Interviewer: One threonine stands out on this target, a polar residue in a largely hydrophobic stretch of helix. It belongs to a protein from Bacteroidales containing a resolvase/invertase-type recombinase catalytic domain.

The target sequence is: MAQRAIIYARVSSTGAVEGRQSTDRQVADLSRYAQSNDMEVIRVFEEHISGAKRTEERPVLLEALEFAKSESIDMILLSELSRLGRSVYEIQAIVKELVDNKINAYFQKENICLFNSDGSQSIVTPILITVLGACAQLERENIAYRLSSGRKNAIDRGVRMGRKEGSKKSVEVKEKEYSEIIKRLRRGDKMTDIAAWAKGKGIKCSLSTVKRLKKEFIDNK

The starting design, a minibinder, is: SEEERRRKLDKANERLIKLVEKVDANKDVDDEELEEENDKELAKIMKRMNKLLTKEELEQLIKAHDSFKYLPDDSLPGKMKKAFEEGLAAQ

Folding the sequences together gives this model.
Amino acid sequence: MAQRAIIYARVSSTGAVEGRQSTDRQVADLSRYAQSNDMEVIRVFEEHISGAKRTEERPVLLEALEFAKSESIDMILLSELSRLGRSVYEIQAIVKELVDNKINAYFQKENICLFNSDGSQSIVTPILITVLGACAQLERENIAYRLSSGRKNAIDRGVRMGRKEGSKKSVEVKEKEYSEIIKRLRRGDKMTDIAAWAKGKGIKCSLSTVKRLKKEFIDNK
Amino acid sequence: SEEERRRKLDKANERLIKLVEKVDANKDVDDEELEEENDKELAKIMKRMNKLLTKEELEQLIKAHDSFKYLPDDSLPGKMKKAFEEGLAAQ
């Protein structure tokens, strides 16, 4: 007897331009997966809202979860982990609900399921979901940062690299970001006074940060 | 027992989830003492996981997905990957 599945698809975009993208590709890819794996897709749920929204602000996702519980659904198909939530905590909360109700899920990008085909759970899978969820959360942060700087095209290729350059690049980036703090350190101002000045200016720079900058830019010259 | 091992790993994973949330909530805070506190907590969690996970399970975690290819060394998932790699090498 074929497994009973649902598809949850969400536009993976931010802003009006990306919001015009269709969920049709997600649904087509997941439908093809279901067909290849002897699953009957009972219903397709589509939501057009940013993945940065909280779970309670995603009414279609909530409807899909309730439908799966009430209609004896075996499997929820999603394109990736990040469709469940914006943070690892939100993702794991939903995963726990699904596991507690014996509802499986397949995340196509990560190529993982909550349950093995024999109905058992791998000891590794919950930990893997935590790790991969943290990776997805980090990737979203990198994209949002780059869009706010207006350098999207150059940054898109850099996101795929993921490698960290040596300490010299890190030093140069910090020097630009904290130039006023470093100037005050170089002229000999007390570190506690610099931290108080930064707080008064709305600059996120704690005393610990000032101490680290002093060590890096003053003491290590 | 396998049931006890799973229970202990589940508890360690719950601590890891909480740490991920804490680091994310404080991502704009540049506080060396907080960073050291988070690194100490991560070290405790990873030590427990590495003691409980088999060699094969560690290999599965490290090589499961392309997401691990390009992680910044100072990111939380980058630190997790390094900790699992160290645990594997110790076996």

How does the binder meet that threonine?

Designer: Binder Asn13, in helix 1, hydrogen-bonds to it, Thr130, and to the backbone of target Pro126. Binder helices 3 and 4 cover nearby hydrophobic residues, from target Val124 to Leu138. All the structures and binding outcomes here come from computation, and none is measured.

Interviewer: The first trial is R6L. What happens?

Designer: It is predicted to impair binding. Binder Arg6, in helix 1, rests against target Ile123 and hydrogen-bonds to the backbone of target Gln121. Leucine keeps the packing, but its side chain cannot donate a hydrogen bond, and the pose shifts. That lost anchor is the likely cost.

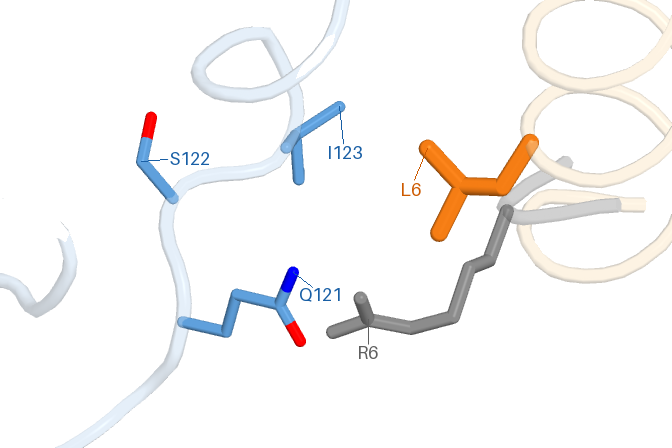
R6L beside target Gln121, Ser122 and Ile123, with the old side chain gray, the new one orange and target residues blue. The close-ups each come from a single predicted structure, whose polar contacts are dashed; the discussion ignores those that don't recur across predictions.

Interviewer: What about E21K/E57Q/H65L?

Designer: Predicted binding is essentially unchanged. In helix 1, Lys21 lies against target Tyr89, as the glutamate does. In helix 3, Gln57 adds target Ile123 to its Val124 contact, and Leu65 reaches target Leu128 and Val131, where histidine has no steady partner. Binder Val20 loses target Val88, however, so gains and losses may cancel. The starting design stays.

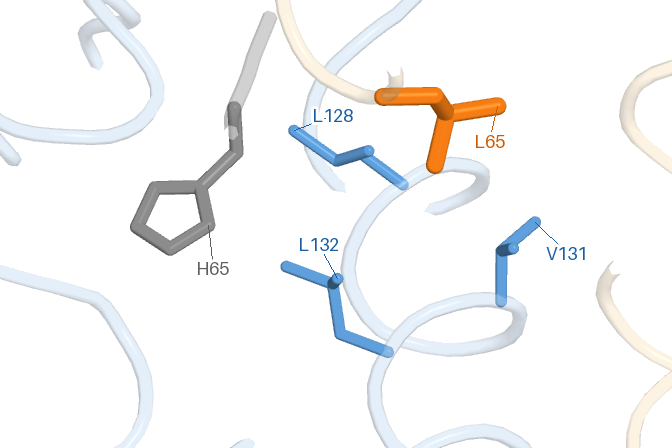
H65L with target Leu128, Val131 and Leu132.

Interviewer: And N13Y/V20Y/Q60V?

Designer: This set is predicted to impair binding severely. Tyr13 touches target Pro126 and Ile127 but makes neither of asparagine's hydrogen bonds. Tyr20 keeps target Ala134 and loses Val88, while Val60, in helix 3, moves from target Val124 to Ile112. Binder Ile17 also leaves target Val88, Tyr89 and Gln92. The bulky rings may keep helix 1 from seating properly, though no mutation can be blamed alone.

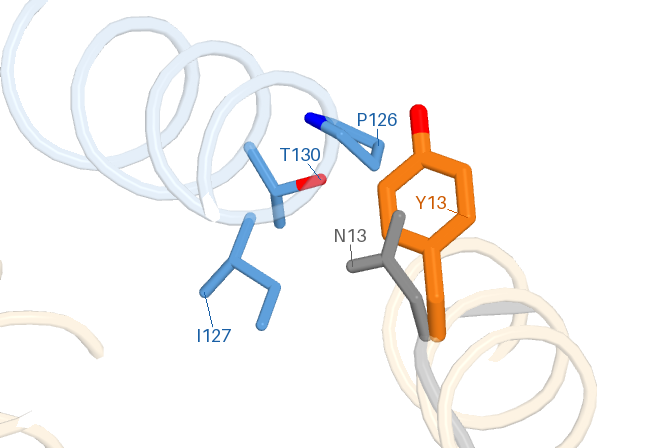
N13Y with target Pro126, Ile127 and Thr130.

Interviewer: How does L61F fare?

Designer: It is predicted to improve binding, and becomes the best design so far. Phe61, in helix 3, meets the same target residues as leucine: Val124, Ile127 and Leu128. The larger ring may fill that hydrophobic patch more fully. The pose also adjusts, so that binder Glu21 hydrogen-bonds to target Gln137 and binder Asp24 touches target Leu138, although binder Asp30 loses its salt bridge to target Arg212.

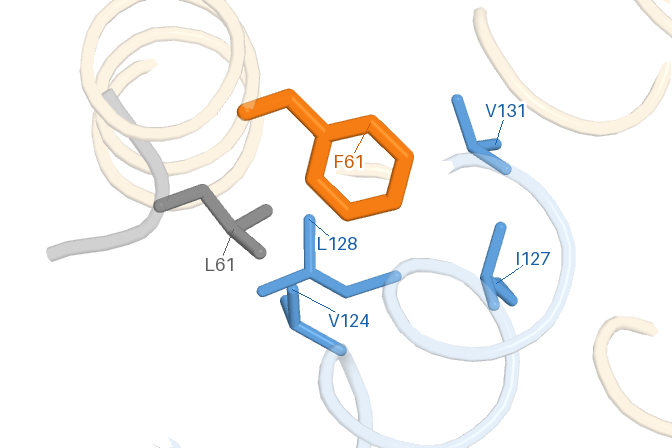
L61F with target Val124, Ile127, Leu128 and Val131.

Interviewer: With Phe61 in place, what does V29I do?

Designer: It makes no real difference to predicted binding and is not kept. In this loop after binder helix 1, neither side chain has steady contact with the target.

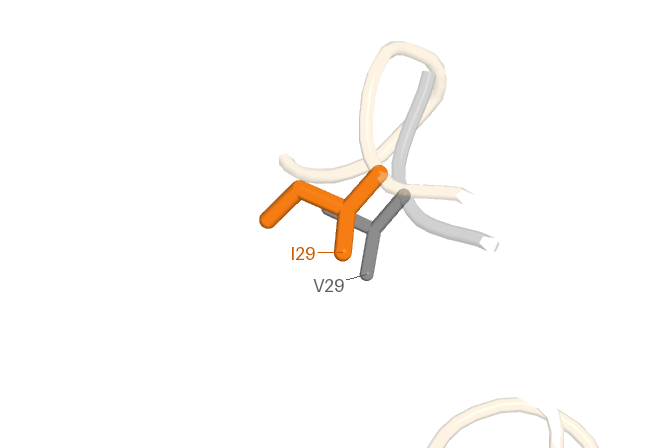
V29I, with no target residue close enough to be drawn.

Interviewer: And D10N?

Designer: Predicted binding stays level, so the design keeps Asp10. Neither aspartate nor its uncharged counterpart engages the target steadily from this spot in helix 1. The pose shifts and binder Phe84 meets target Val131, without evident benefit.

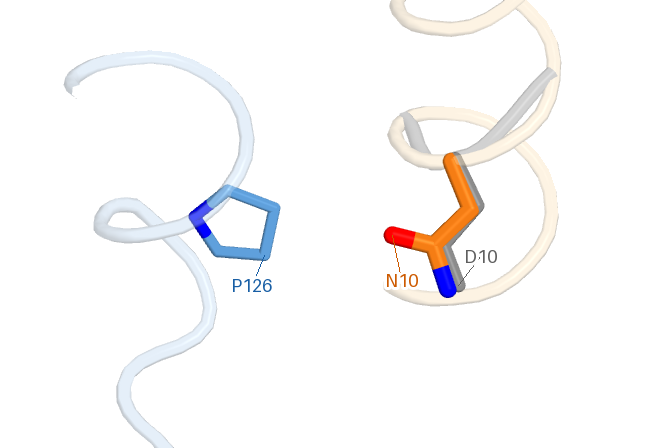
D10N near target Pro126.

Interviewer: What comes of I17L?

Designer: The swap is predicted to impair binding. Both side chains in helix 1 touch target Val88, Tyr89, Gln92 and Thr130, so the direct contacts don't explain it. Leucine branches farther from the backbone, and that may nudge the helix: the pose moves, and binder Glu21 loses a hydrogen bond to the backbone of target Tyr89.

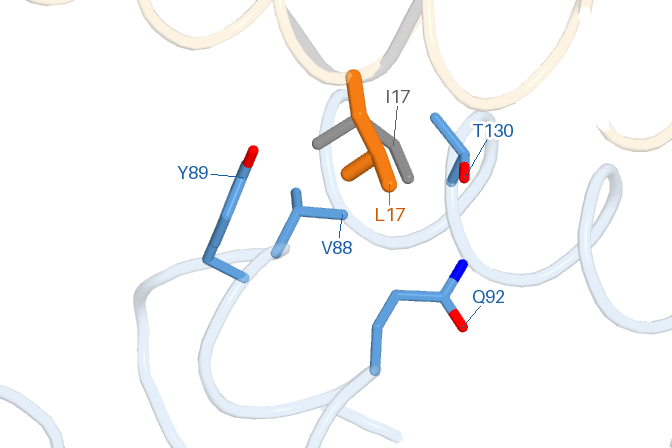
I17L with target Val88, Tyr89, Gln92 and Thr130.

Interviewer: What about N13Q/L16F/E32K?

Designer: Together they are predicted to impair binding sharply. Gln13 preserves the hydrogen bonds to target Pro126 and Thr130 but leaves Ile127. Phe16 spreads from target Thr130 onto Val131 and Ala134. In helix 2, Glu32 only grazes target Met191, and lysine finds no steady partner. Binder Arg6 and Glu21 both lose their hydrogen bonds to the target backbone. Extra bulk may again displace helix 1, but these mutations aren't separated.

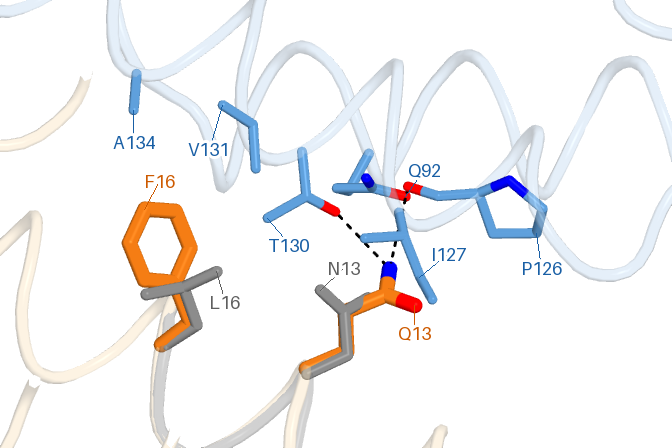
N13Q/L16F with target Pro126, Ile127, Thr130, Val131 and Ala134.

Interviewer: How about D30L?

Designer: It comes out neutral for predicted binding and is set aside. In the binder's loop, Asp30 touches target Thr192, whereas leucine finds Met191 and Leu207. These partners suit leucine chemically, but contacts at this flexible edge seem to count for little.

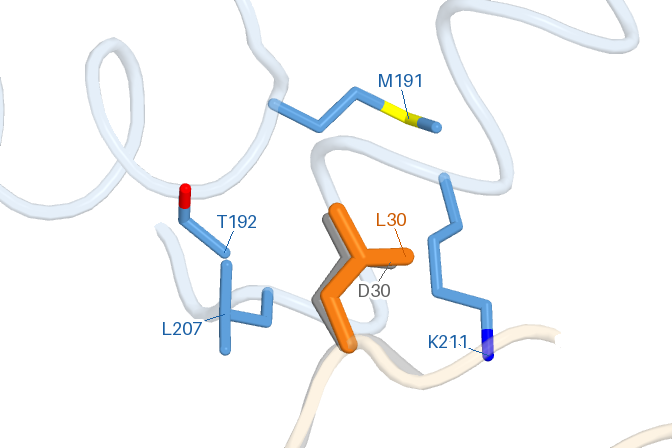
D30L with target Met191, Thr192, Leu207 and Lys211.

Interviewer: And K27G/E32F/H65F?

Designer: The combination is predicted to impair binding. Glycine removes the loop lysine's contact with target Glu141. Phe32 gains target Leu138, Asn142 and Arg212, and Phe65 reaches target Val131 and Cys135 in place of histidine's Leu128. Meanwhile, binder Glu21 and Asp24 lose their hydrogen bond and packing, respectively, with target Gln137. The new aromatic contacts apparently don't repay that rearrangement.

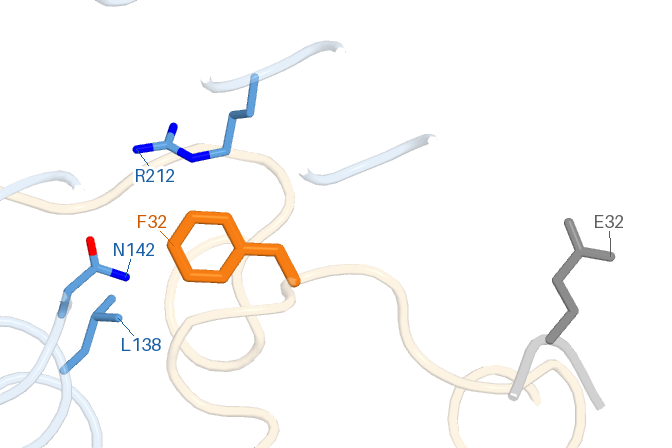
E32F with target Leu138, Asn142 and Arg212.

Interviewer: What does D30H do?

Designer: Predicted binding holds steady, and Asp30 stays. Histidine gives up target Thr192 and finds no lasting replacement. With aspartate, leucine and histidine faring alike, this loop position seems to contribute little.

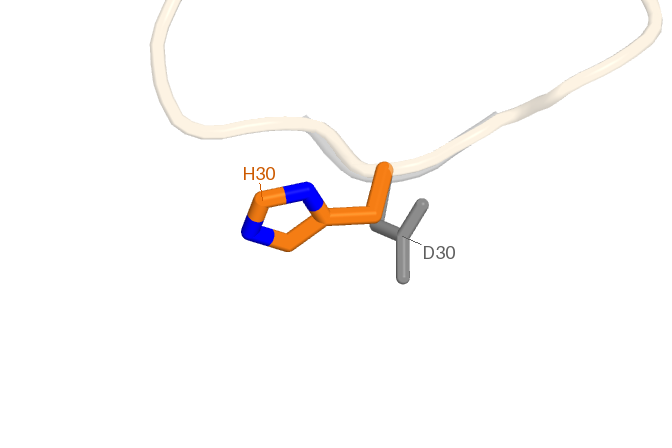
D30H, with no target residue near enough to be drawn.

Interviewer: What happens with D24E/N26G/F61L?

Designer: This trial is predicted to improve binding, and gives the best design so far. Near the end of helix 1, Glu24 keeps the hydrogen bond to target Gln137 and, with its longer reach, forms a salt bridge to Arg140, though it sits near the like-charged Glu141. Position 26 has no steady contact as either asparagine or glycine. Leu61 holds target Val124 and Ile127 but not Leu128. In the shifted pose, binder Gln60 hydrogen-bonds to the backbone of target Asn111 and binder Glu57 meets target Ile123, while binder Ile17 leaves target Val88 and Tyr89. The salt bridge is a plausible cause, but no trial isolates it, and nothing shows that undoing Phe61 helps in itself.

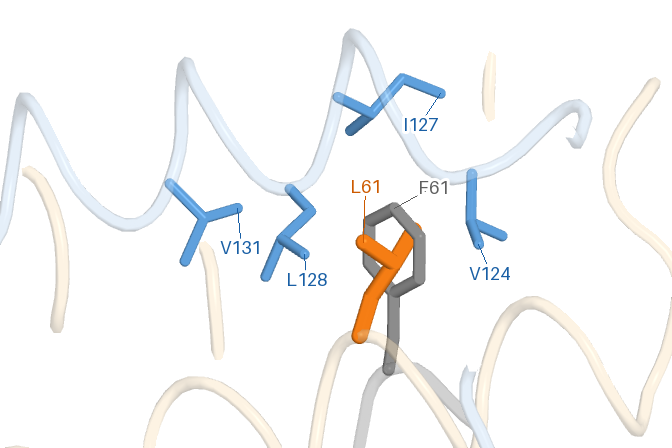
F61L with target Val124, Ile127, Leu128 and Val131.

Interviewer: On that design, how does V23S/E56Q/F68M fare?

Designer: It is predicted to impair binding. Position 23, in helix 1, has no steady target contact before or after. In helix 3, Gln56 loses glutamate's hydrogen bond to target Asn111. In the following loop, Met68 keeps target Cys135 but exchanges Val88 for Leu138. The salt bridge from binder Glu24 and the backbone hydrogen bond from binder Gln60 also disappear. Any of the mutations could contribute.

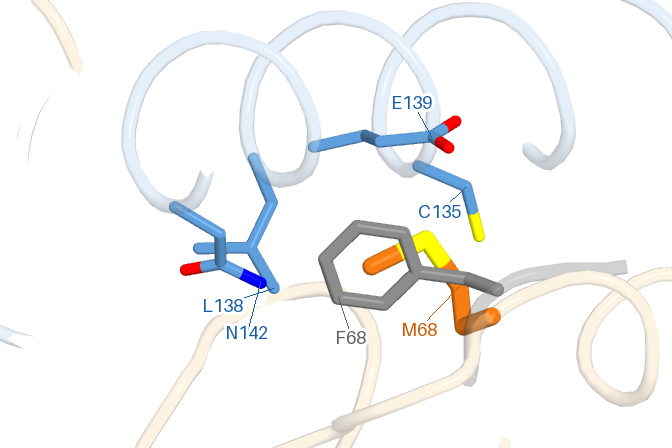
F68M with target Cys135, Leu138, Glu139 and Asn142.

Interviewer: And E56K alone?

Designer: No appreciable change in binding is predicted, so Glu56 remains. Lysine merely brushes target Asn111, where glutamate makes a hydrogen bond. That bond therefore looks dispensable, and its loss is an unlikely explanation for the previous trial.

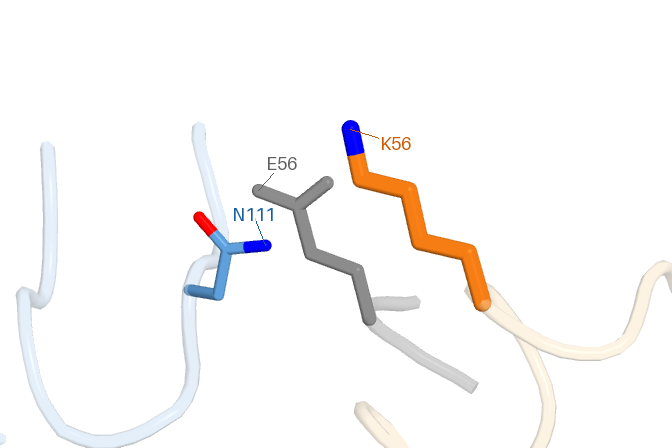
E56K beside target Asn111.

Interviewer: What about V23N?

Designer: The mutation is predicted to impair binding and is dropped. Neither side chain steadily touches the target, yet the pose shifts. Binder Glu24 loses its packing on target Gln137 and its salt bridge to Arg140, and binder Glu57 leaves target Ile123. The salt bridge also vanishes in the trial with Ser23, so hydrophobic Val23 may help position its neighbor.

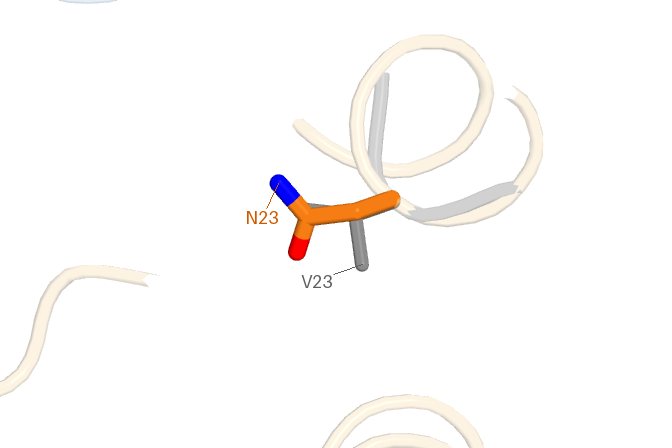
V23N, with no target residue close enough to be drawn.

Interviewer: Which design is best overall?

Designer: The one from the D24E/N26G/F61L trial, which is predicted to bind far better than the start and has a confidently modelled interface. Because position 61 returns to leucine, it differs from the start only by D24E/N26G.

Its sequence is: SEEERRRKLDKANERLIKLVEKVEAGKDVDDEELEEENDKELAKIMKRMNKLLTKEELEQLIKAHDSFKYLPDDSLPGKMKKAFEEGLAAQ

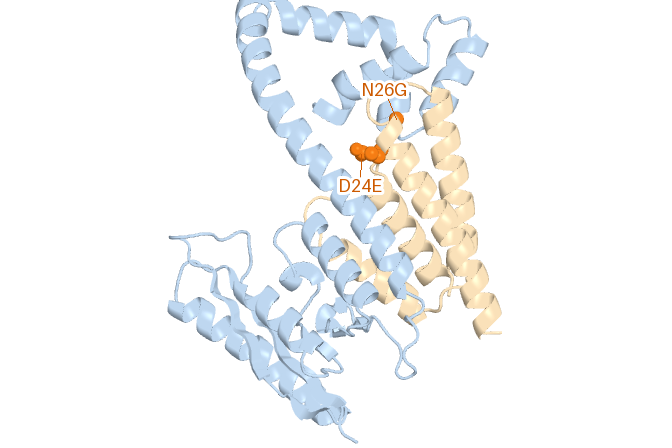
The final complex, with the target pale blue, the binder pale orange and side chains that differ from the start as orange spheres.

Interviewer: So what does this target want from a binder?

Designer: The predictions favor hydrophobic cover along the target helix, held in place by polar contacts. Binder Leu9, Leu16, Ile17, Val20, Met49, Leu61, Phe68, Pro77 and Met80 supply that cover, from target Ile123 to Leu138. Position 17 prefers isoleucine to leucine. Position 61 suits a hydrophobic side chain, with phenylalanine ahead of leucine when it is the only change.

For the polar contacts, they favor binder Arg6 at the backbone of target Gln121 and a compact Asn13 at target Pro126 and Thr130. They also favor the combination that puts binder Glu24 within reach of target Gln137 and Arg140, with Val23 beside it.

They argue against a polar residue at binder position 23 and, less certainly because those mutations come in groups, against larger side chains at 13, 16 and 20. The single changes at 10, 29, 30 and 56 offer little. Extra contacts alone bring no assured gain in predicted binding, especially when they unseat helix 1.